An arginine stands out on one helix of the target, a transcriptional-family protein from Novosphingobium sp. Rr 2-17. Its side chain pairs a charged tip with a greasy stem, and lies beside a patch of nonpolar residues. The binder is an 84-residue helical miniprotein. All structures and binding effects here are model predictions, not experimental findings.

Target: MVVPLEVTTLIGRLSARATNEAQSSVISDLGANEVDILAALASRGAPFRAKPSEVAGWSGVTGAAITARVDRLEARGLVERIIDSEDRRIRWISLTSAGIDLLRSQALALTERPLFADIQKLTKKESAALCAILRKLV

Starting binder: SLMKRFLKKFEKMFDDKEMKEIKKKLAKIFDKDGNDPEKFAEDLTKLLRKFGVEGLDMFLIVMGFLEMIDSPEGKKIIKDFVDN

Co-folded model of the target and the binder:
Amino acid sequence: MVVPLEVTTLIGRLSARATNEAQSSVISDLGANEVDILAALASRGAPFRAKPSEVAGWSGVTGAAITARVDRLEARGLVERIIDSEDRRIRWISLTSAGIDLLRSQALALTERPLFADIQKLTKKESAALCAILRKLV
Amino acid sequence: SLMKRFLKKFEKMFDDKEMKEIKKKLAKIFDKDGNDPEKFAEDLTKLLRKFGVEGLDMFLIVMGFLEMIDSPEGKKIIKDFVDN
């Protein structure tokens, strides 16, 4: 069975819309990839930390690319590297309070975007199915 | 209030059966950990994950509840929420 080209076209249009709506908001000078790392850490729930290998897996980039991005975030005071207190082989990448505050601002700004408002018009069943489908593709 | 608005949005994320179970478990977490923000957040994260909360939704919900337990007013609002 051939999947319709229309799916690819619609995904491209949604992506462009999300990007355009983000660019109209001046929250920070971070790149999208850096914001994605902060979001990934936050998405783990408290205490908002993860191993470098976990961050790389979520972001879909090489270990070298992750190291460089974490270095920039650390230099800005948004994350920190912590050696685990009970197992010194474990290295954590953890949100700082400044990283939490920035990401909270970014996340709240997302809820004010037209795309977010349109997504809220979906039924609970529709939004759950959409989320499940999108997770298969990312 | 902002706290009550937050709880109304949280409530809408789940059906009535799920919300009843969440309130029951949240009441236990609040009674046990309400004065230990780090432990409260960890237990709340585990609860929400069982009900399929992920991503930035998890982050915003945990931060919203953490703000509430930081004040006597917020603690009263949580207690009223889980008891009803």
């Amino acid at each position: 069975m051939v999947v319709p080209l229309e799916v690819t076209t619609l995904i491209g249009r949604l992506s462009a819309r999300a990007t355009n709506e983000a660019q109209s908001s001046v929250i920070s000078d971070l790149g999208a990839n850096e914001v994605d790392i902060l979001a990934a850490l936050a998405s783990r729930g408290a205490p908002f930390r993860a191993k470098p290998s976990e961050v790389a897996g979520w972001s879909g980039v090489t270990g070298a690319a992750i190291t460089a991005r974490v270095d920039r975030l650390e230099a800005r005071g948004l994350v920190e590297r912590i050696i685990d207190s009970e197992d010194r082989r474990i290295r954590w990448i953890s949100l700082t309070s400044a990283g939490i505050d920035l990401l909270r601002s970014q996340a709240l700004a997302l809820t004010e975007r037209p795309l977010f408002a349109d997504i809220q018009k979906l039924t609970k069943k529709e939004s759950a199915a959409l989320c499940a489908i999108l997770r298969k593709l990312v | 209030s902002l706290m009550k608005r937050f709880l109304k949005k949280f409530e809408k994320m789940f059906d009535d059966k799920e919300m009843k179970e969440i309130k029951k478990k949240l009441a236990k977490i609040f009674d046990k950990d309400g004065n230990d923000p780090e432990k409260f957040a960890e237990d709340l994260t585990k609860l929400l994950r069982k009900f399929g909360v992920e991503g930035l939704d998890m982050f915003l919900i945990v931060m919203g509840f953490l703000e509430m337990i930081d004040s006597p007013e917020g603690k009263k609002i949580i207690k009223d929420f889980v008891d009803n």

That arginine is R104, and it begins in a salt bridge with E67 on the binder's helix 4. The same helix lays L56, F59, L60 and M63 against the target, while helix 3 hydrogen-bonds to its backbone. Each design is compared with the parent, the best design so far.

T45H+V62I is predicted to fall below the parent. On helix 3, T45 rests against the target's G45 and hydrogen-bonds to the backbone of A46, while V62 on helix 4 grazes A46 and F48. Larger side chains may crowd this spot, but the model cannot place the mutant reliably.

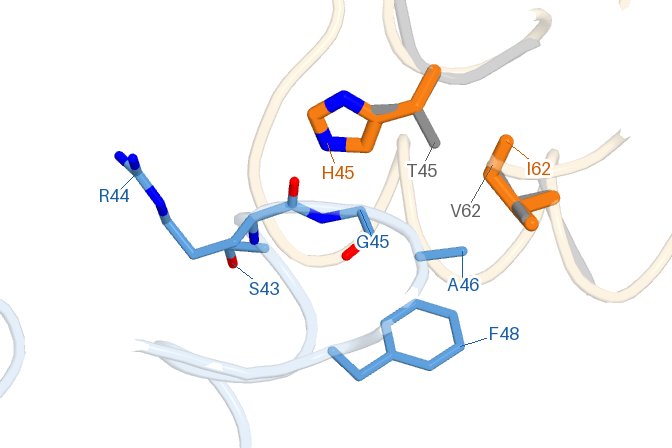
T45H+V62I on the parent's pose near target G45, A46 and F48, with old side chains gray, new ones orange and target residues blue. Here and below, any dashes link polar atoms that lie close in one sampled model; a bond that most other predictions lack is treated as absent in the text.

At first pass, E18R+E67M seems to hurt predicted binding. E18 on helix 2 has no lasting contact, whereas methionine at 67 gives up the salt bridge to R104. With no dependable pose, the cause stays uncertain.

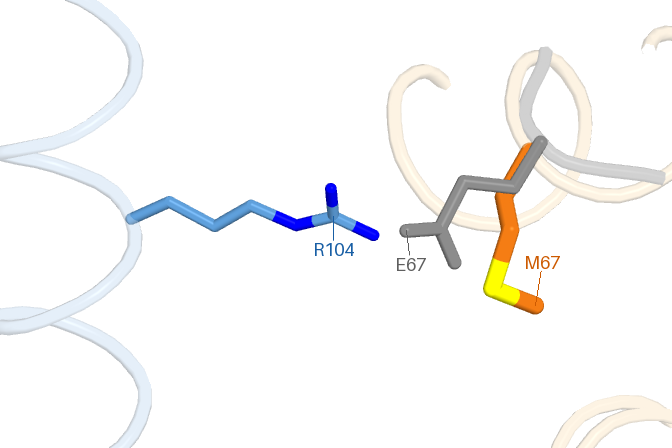
E67M on the parent's pose, beside target R104.

L2M brings no change in predicted binding. Neither side chain at this helix 1 position stays in touch with the target, and the parent is kept.

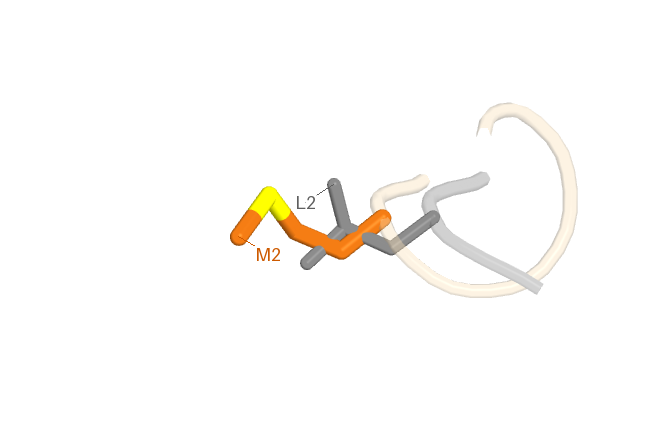
L2M, with no target residue close enough to draw.

With D15G+E42Q, the modelled interaction is undisturbed. Loop position 15 only brushes the target's K124 either way. On helix 3, Q42 settles against A46, which the glutamate merely skimmed, but the parent stays.

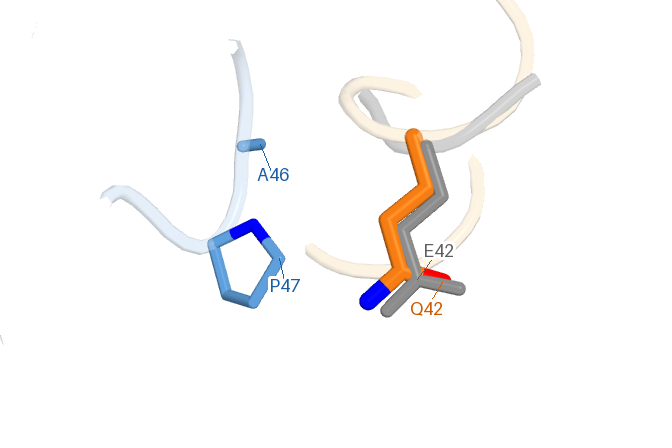
E42Q near target A46 and P47.

E18S+E54R probably makes no real difference to predicted affinity. Position 18 remains out of contact. In the loop before helix 4, the charge reversal removes E54's salt bridge to the target's R135, which suggests that this pair contributes little.

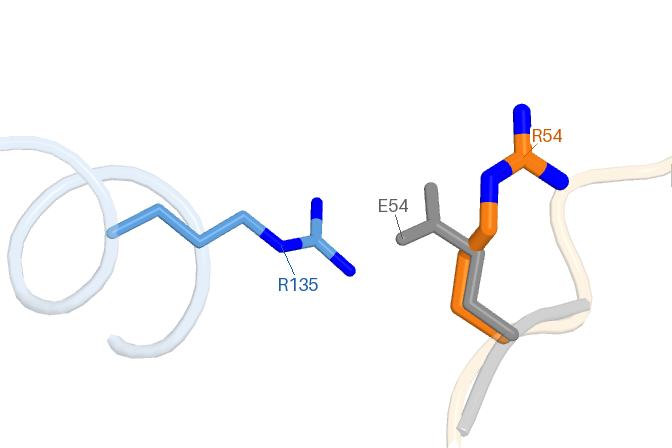
E54R beside target R135.

F59K is worth a look because it severely impairs predicted binding. F59 sits amid the target's A42, F48, I100, L103 and R104, and the lysine mutant finds no convincing pose. Burying a charge in these largely nonpolar surroundings is probably costly.

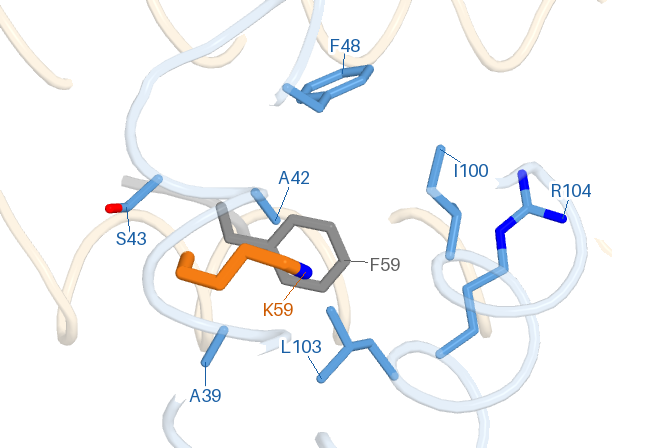
F59K among target A42, F48, I100, L103 and R104.

The model places G55E+M63I far below the parent. G55 lies in the loop close to the target's S43, and M63 reaches F48, I100 and R104. A side chain at 55 or a stiffer, branched one at 63 could spoil the fit, but the pose is too uncertain to say.

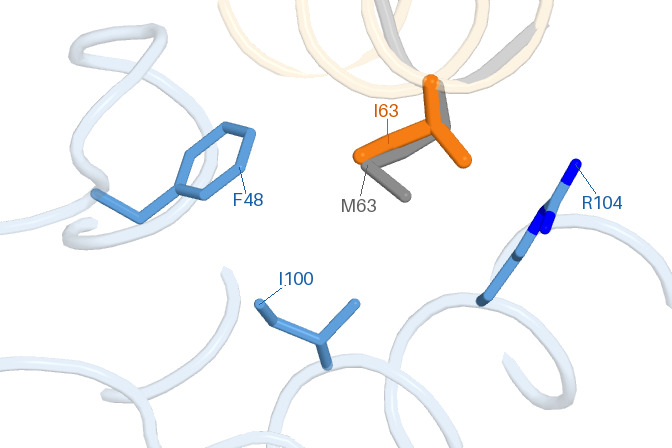
M63I on the parent's pose, near target F48, I100 and R104.

R49T+L60K seems very damaging to predicted binding. R49 on helix 3 hydrogen-bonds to the backbone of the target's R44, and L60 lies against A107 and L108. No reliable pose remains. Lysine suits that nonpolar surface poorly, though the shorter threonine may share the blame.

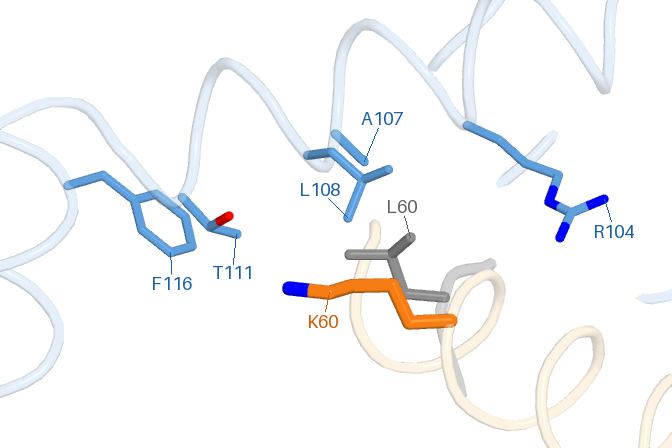
L60K near target A107, L108, T111 and F116.

E54W gives a worse predicted binder, with no settled pose. The salt bridge to R135 is an unlikely explanation, since the design carrying E54R loses it without penalty. The bulky, nonpolar ring may simply fit this loop badly.

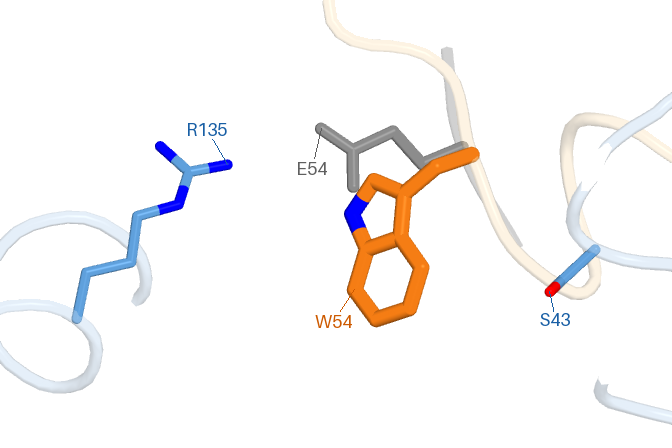
E54W near target S43 and R135.

With E67Q, the modelled interaction is greatly reinforced, and this design becomes the parent. Glutamine trades the salt bridge for packing against R104, S105 and L108 and a hydrogen bond to the L108 backbone. Its amide can donate such a bond, which neither glutamate nor methionine can, and this may explain the gain. The pose also shifts: the binder's L2 meets L108 and E112, and R5 meets E112, while F59 leaves F48, I100 and R104.

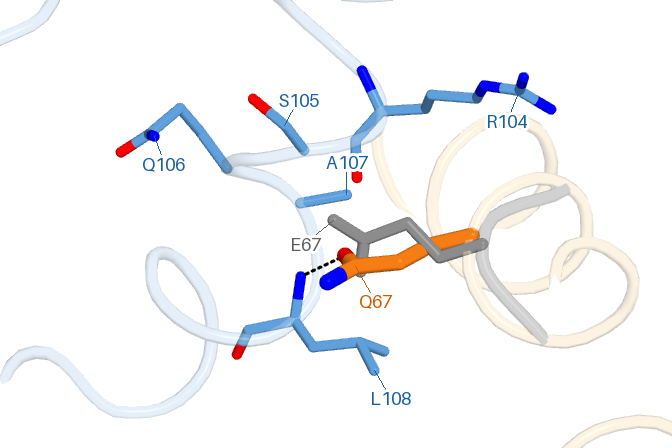
E67Q beside target R104, S105 and L108, with the old binder laid onto the new pose.

G64A+M68I probably brings a gain in predicted affinity, and both helix 4 mutations are carried forward. I68 packs against the target's L108, which methionine hardly reached. A64 stays at the fringe of A107 and L108 but may steady the helix, so the credit cannot be assigned. Elsewhere the binder's L56 gains W58, F59 loses L110, and L66 loses a backbone hydrogen bond to R104.

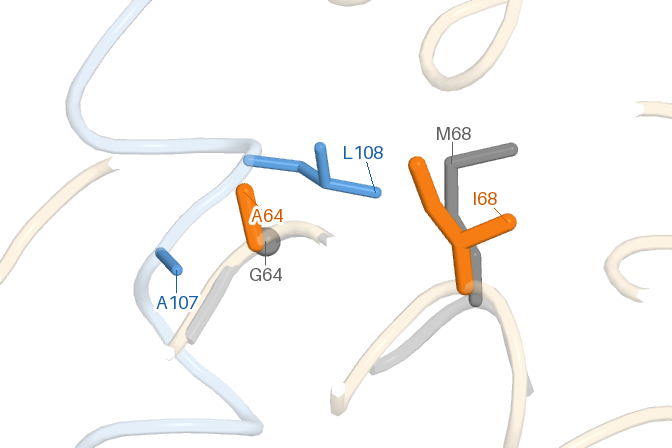
G64A+M68I beside target A107 and L108.

L2M+F59Y merits attention because it improves predicted binding, making it the new parent. M2 keeps the leucine's contacts with L108 and E112, and Y59 keeps the phenylalanine's with A39, A42 and L103, while the binder's F6 slips off T111. These contacts do not explain the gain. Nor does the earlier neutral L2M isolate the tyrosine, since position 2 was then away from the target.

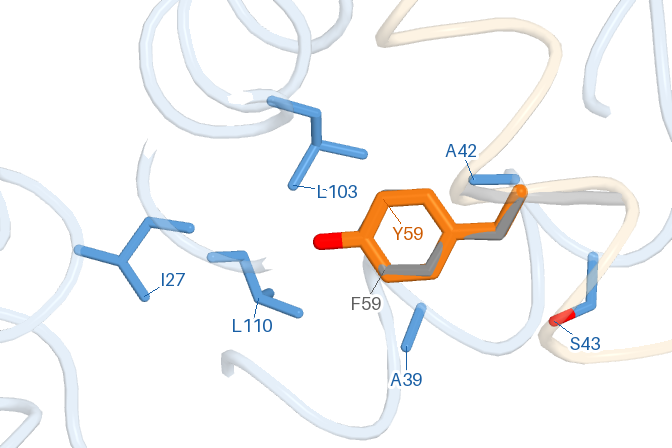
F59Y among target A39, A42, L103 and L110.

Y59F+M63A is predicted to lie far below the parent. M63 spans the target's F48, I100, L103 and R104, whereas alanine only skims R104 and A107. F59 retains A42 and L103 and exchanges A39 for S43, and the hydrogen bonds from the binder's T45 and G55 disappear. Because phenylalanine served in earlier parents, the space left at 63 is the likelier main cause.

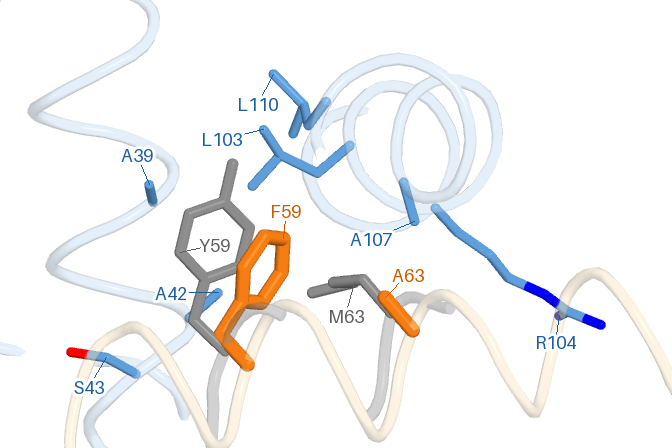
Y59F+M63A near target A42, L103, R104 and A107.

L56N+L60I seems neutral for predicted binding and is not kept. At the start of helix 4, N56 swaps packing on the target's W58 for a hydrogen bond to S43. I60 moves from T111 and F116 to L110, and Y59 picks up S43. The new contacts may roughly repay the old.

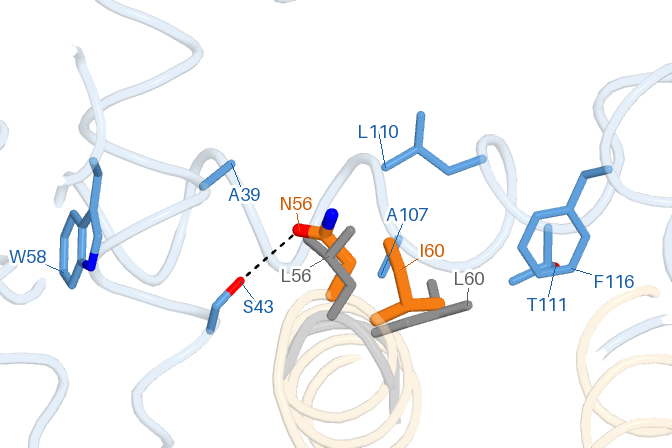
L56N+L60I near target S43, W58, L110, T111 and F116.

L66F yields a worse predicted binder. Leucine at this helix 4 position rests on R104, while the ring also reaches F48 and I100. The binder's F6 regains T111, but M63 loses I100, suggesting that the ring intrudes on space the methionine fills better.

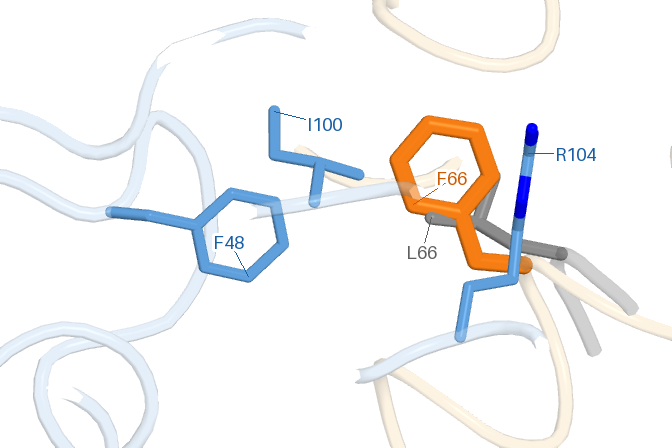
L66F against target F48, I100 and R104.

R49M leaves the modelled interaction undisturbed, and the parent stands. Methionine cannot make the arginine's hydrogen bond to the R44 backbone and only brushes that residue, so the bond appears dispensable.

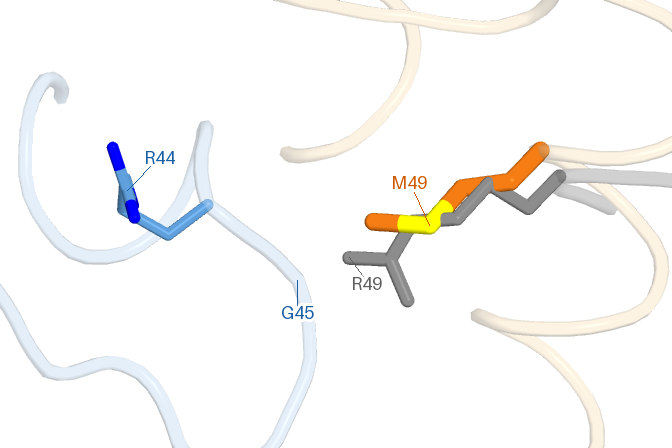
R49M near target R44 and G45.

R5A+L56I probably means a loss in predicted affinity. Alanine removes the salt bridge from helix 1 to the target's E112, while I56 still touches W58. The missing charge pair is the more visible cause, though branching at 56 may also matter.

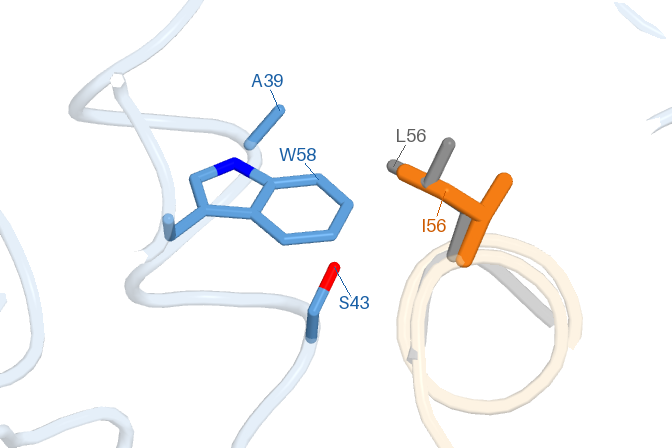
L56I near target A39, S43 and W58.

D70S is of interest because it does not move predicted binding. D70 on helix 4 forms a salt bridge with R104, which serine scarcely reaches. This pair apparently adds little, and the parent is retained.

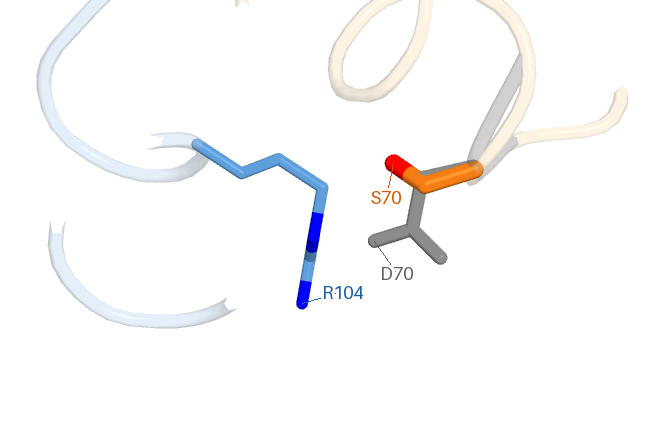
D70S beside target R104.

The model places A41S+M63I far below the parent, without a trustworthy pose. A41 on helix 3 and M63 both lie against the target's F48. Serine adds polarity there, and isoleucine lacks methionine's reach. Both designs with M63I fare badly, which implicates it, although it is never tested alone.

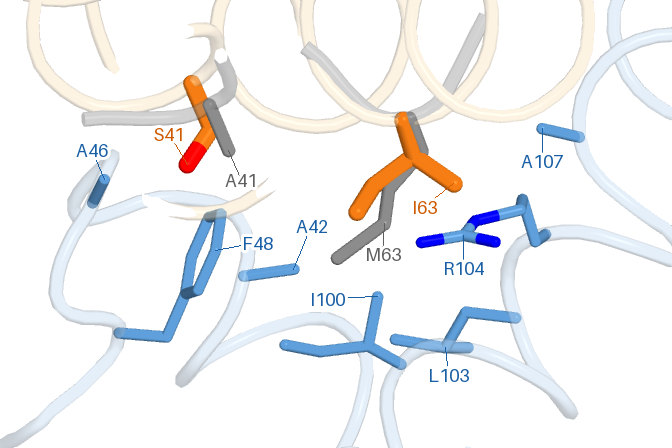
A41S+M63I near target F48, I100, L103 and R104.

The best design overall carries L2M+F59Y+G64A+E67Q+M68I. It is predicted to bind far better than the start, with a confidently modelled interface.

Final binder: SMMKRFLKKFEKMFDDKEMKEIKKKLAKIFDKDGNDPEKFAEDLTKLLRKFGVEGLDMYLIVMAFLQIIDSPEGKKIIKDFVDN

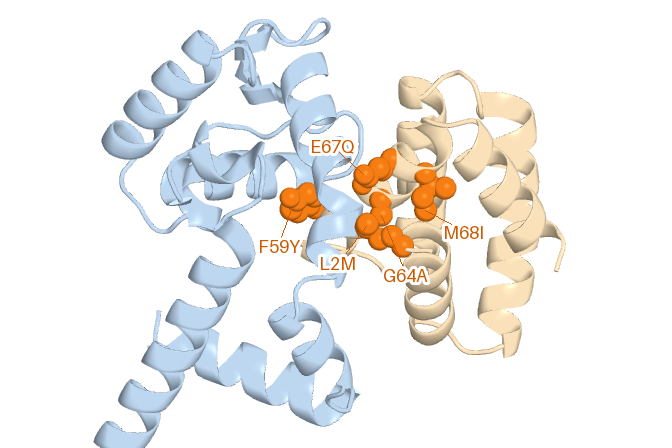
The final complex, with the target pale blue, the binder pale orange and side chains that differ from the start as orange spheres.

The predictions favor an interface carried by the binder's helix 4. Position 67 wants glutamine, which in the final model hydrogen-bonds to the backbone of the target's S105, A107 and L108. Position 63 appears to need a long, flexible nonpolar chain against F48, I100, L103 and R104, and position 59 an aromatic ring against A39, A42 and L103. Aliphatic side chains suit 60, 66 and 68. On helix 1, the evidence leans toward keeping R5 paired with E112.

The models disfavor lysine at 59, phenylalanine at 66 and tryptophan at 54. From paired mutations, they also caution against lysine at 60, alanine or isoleucine at 63, and added bulk at 45 and 62. The polar contacts from 49, 54 and 70 seem optional. Even around the target's R104, close packing and backbone hydrogen bonds are predicted to count for more than an opposite charge.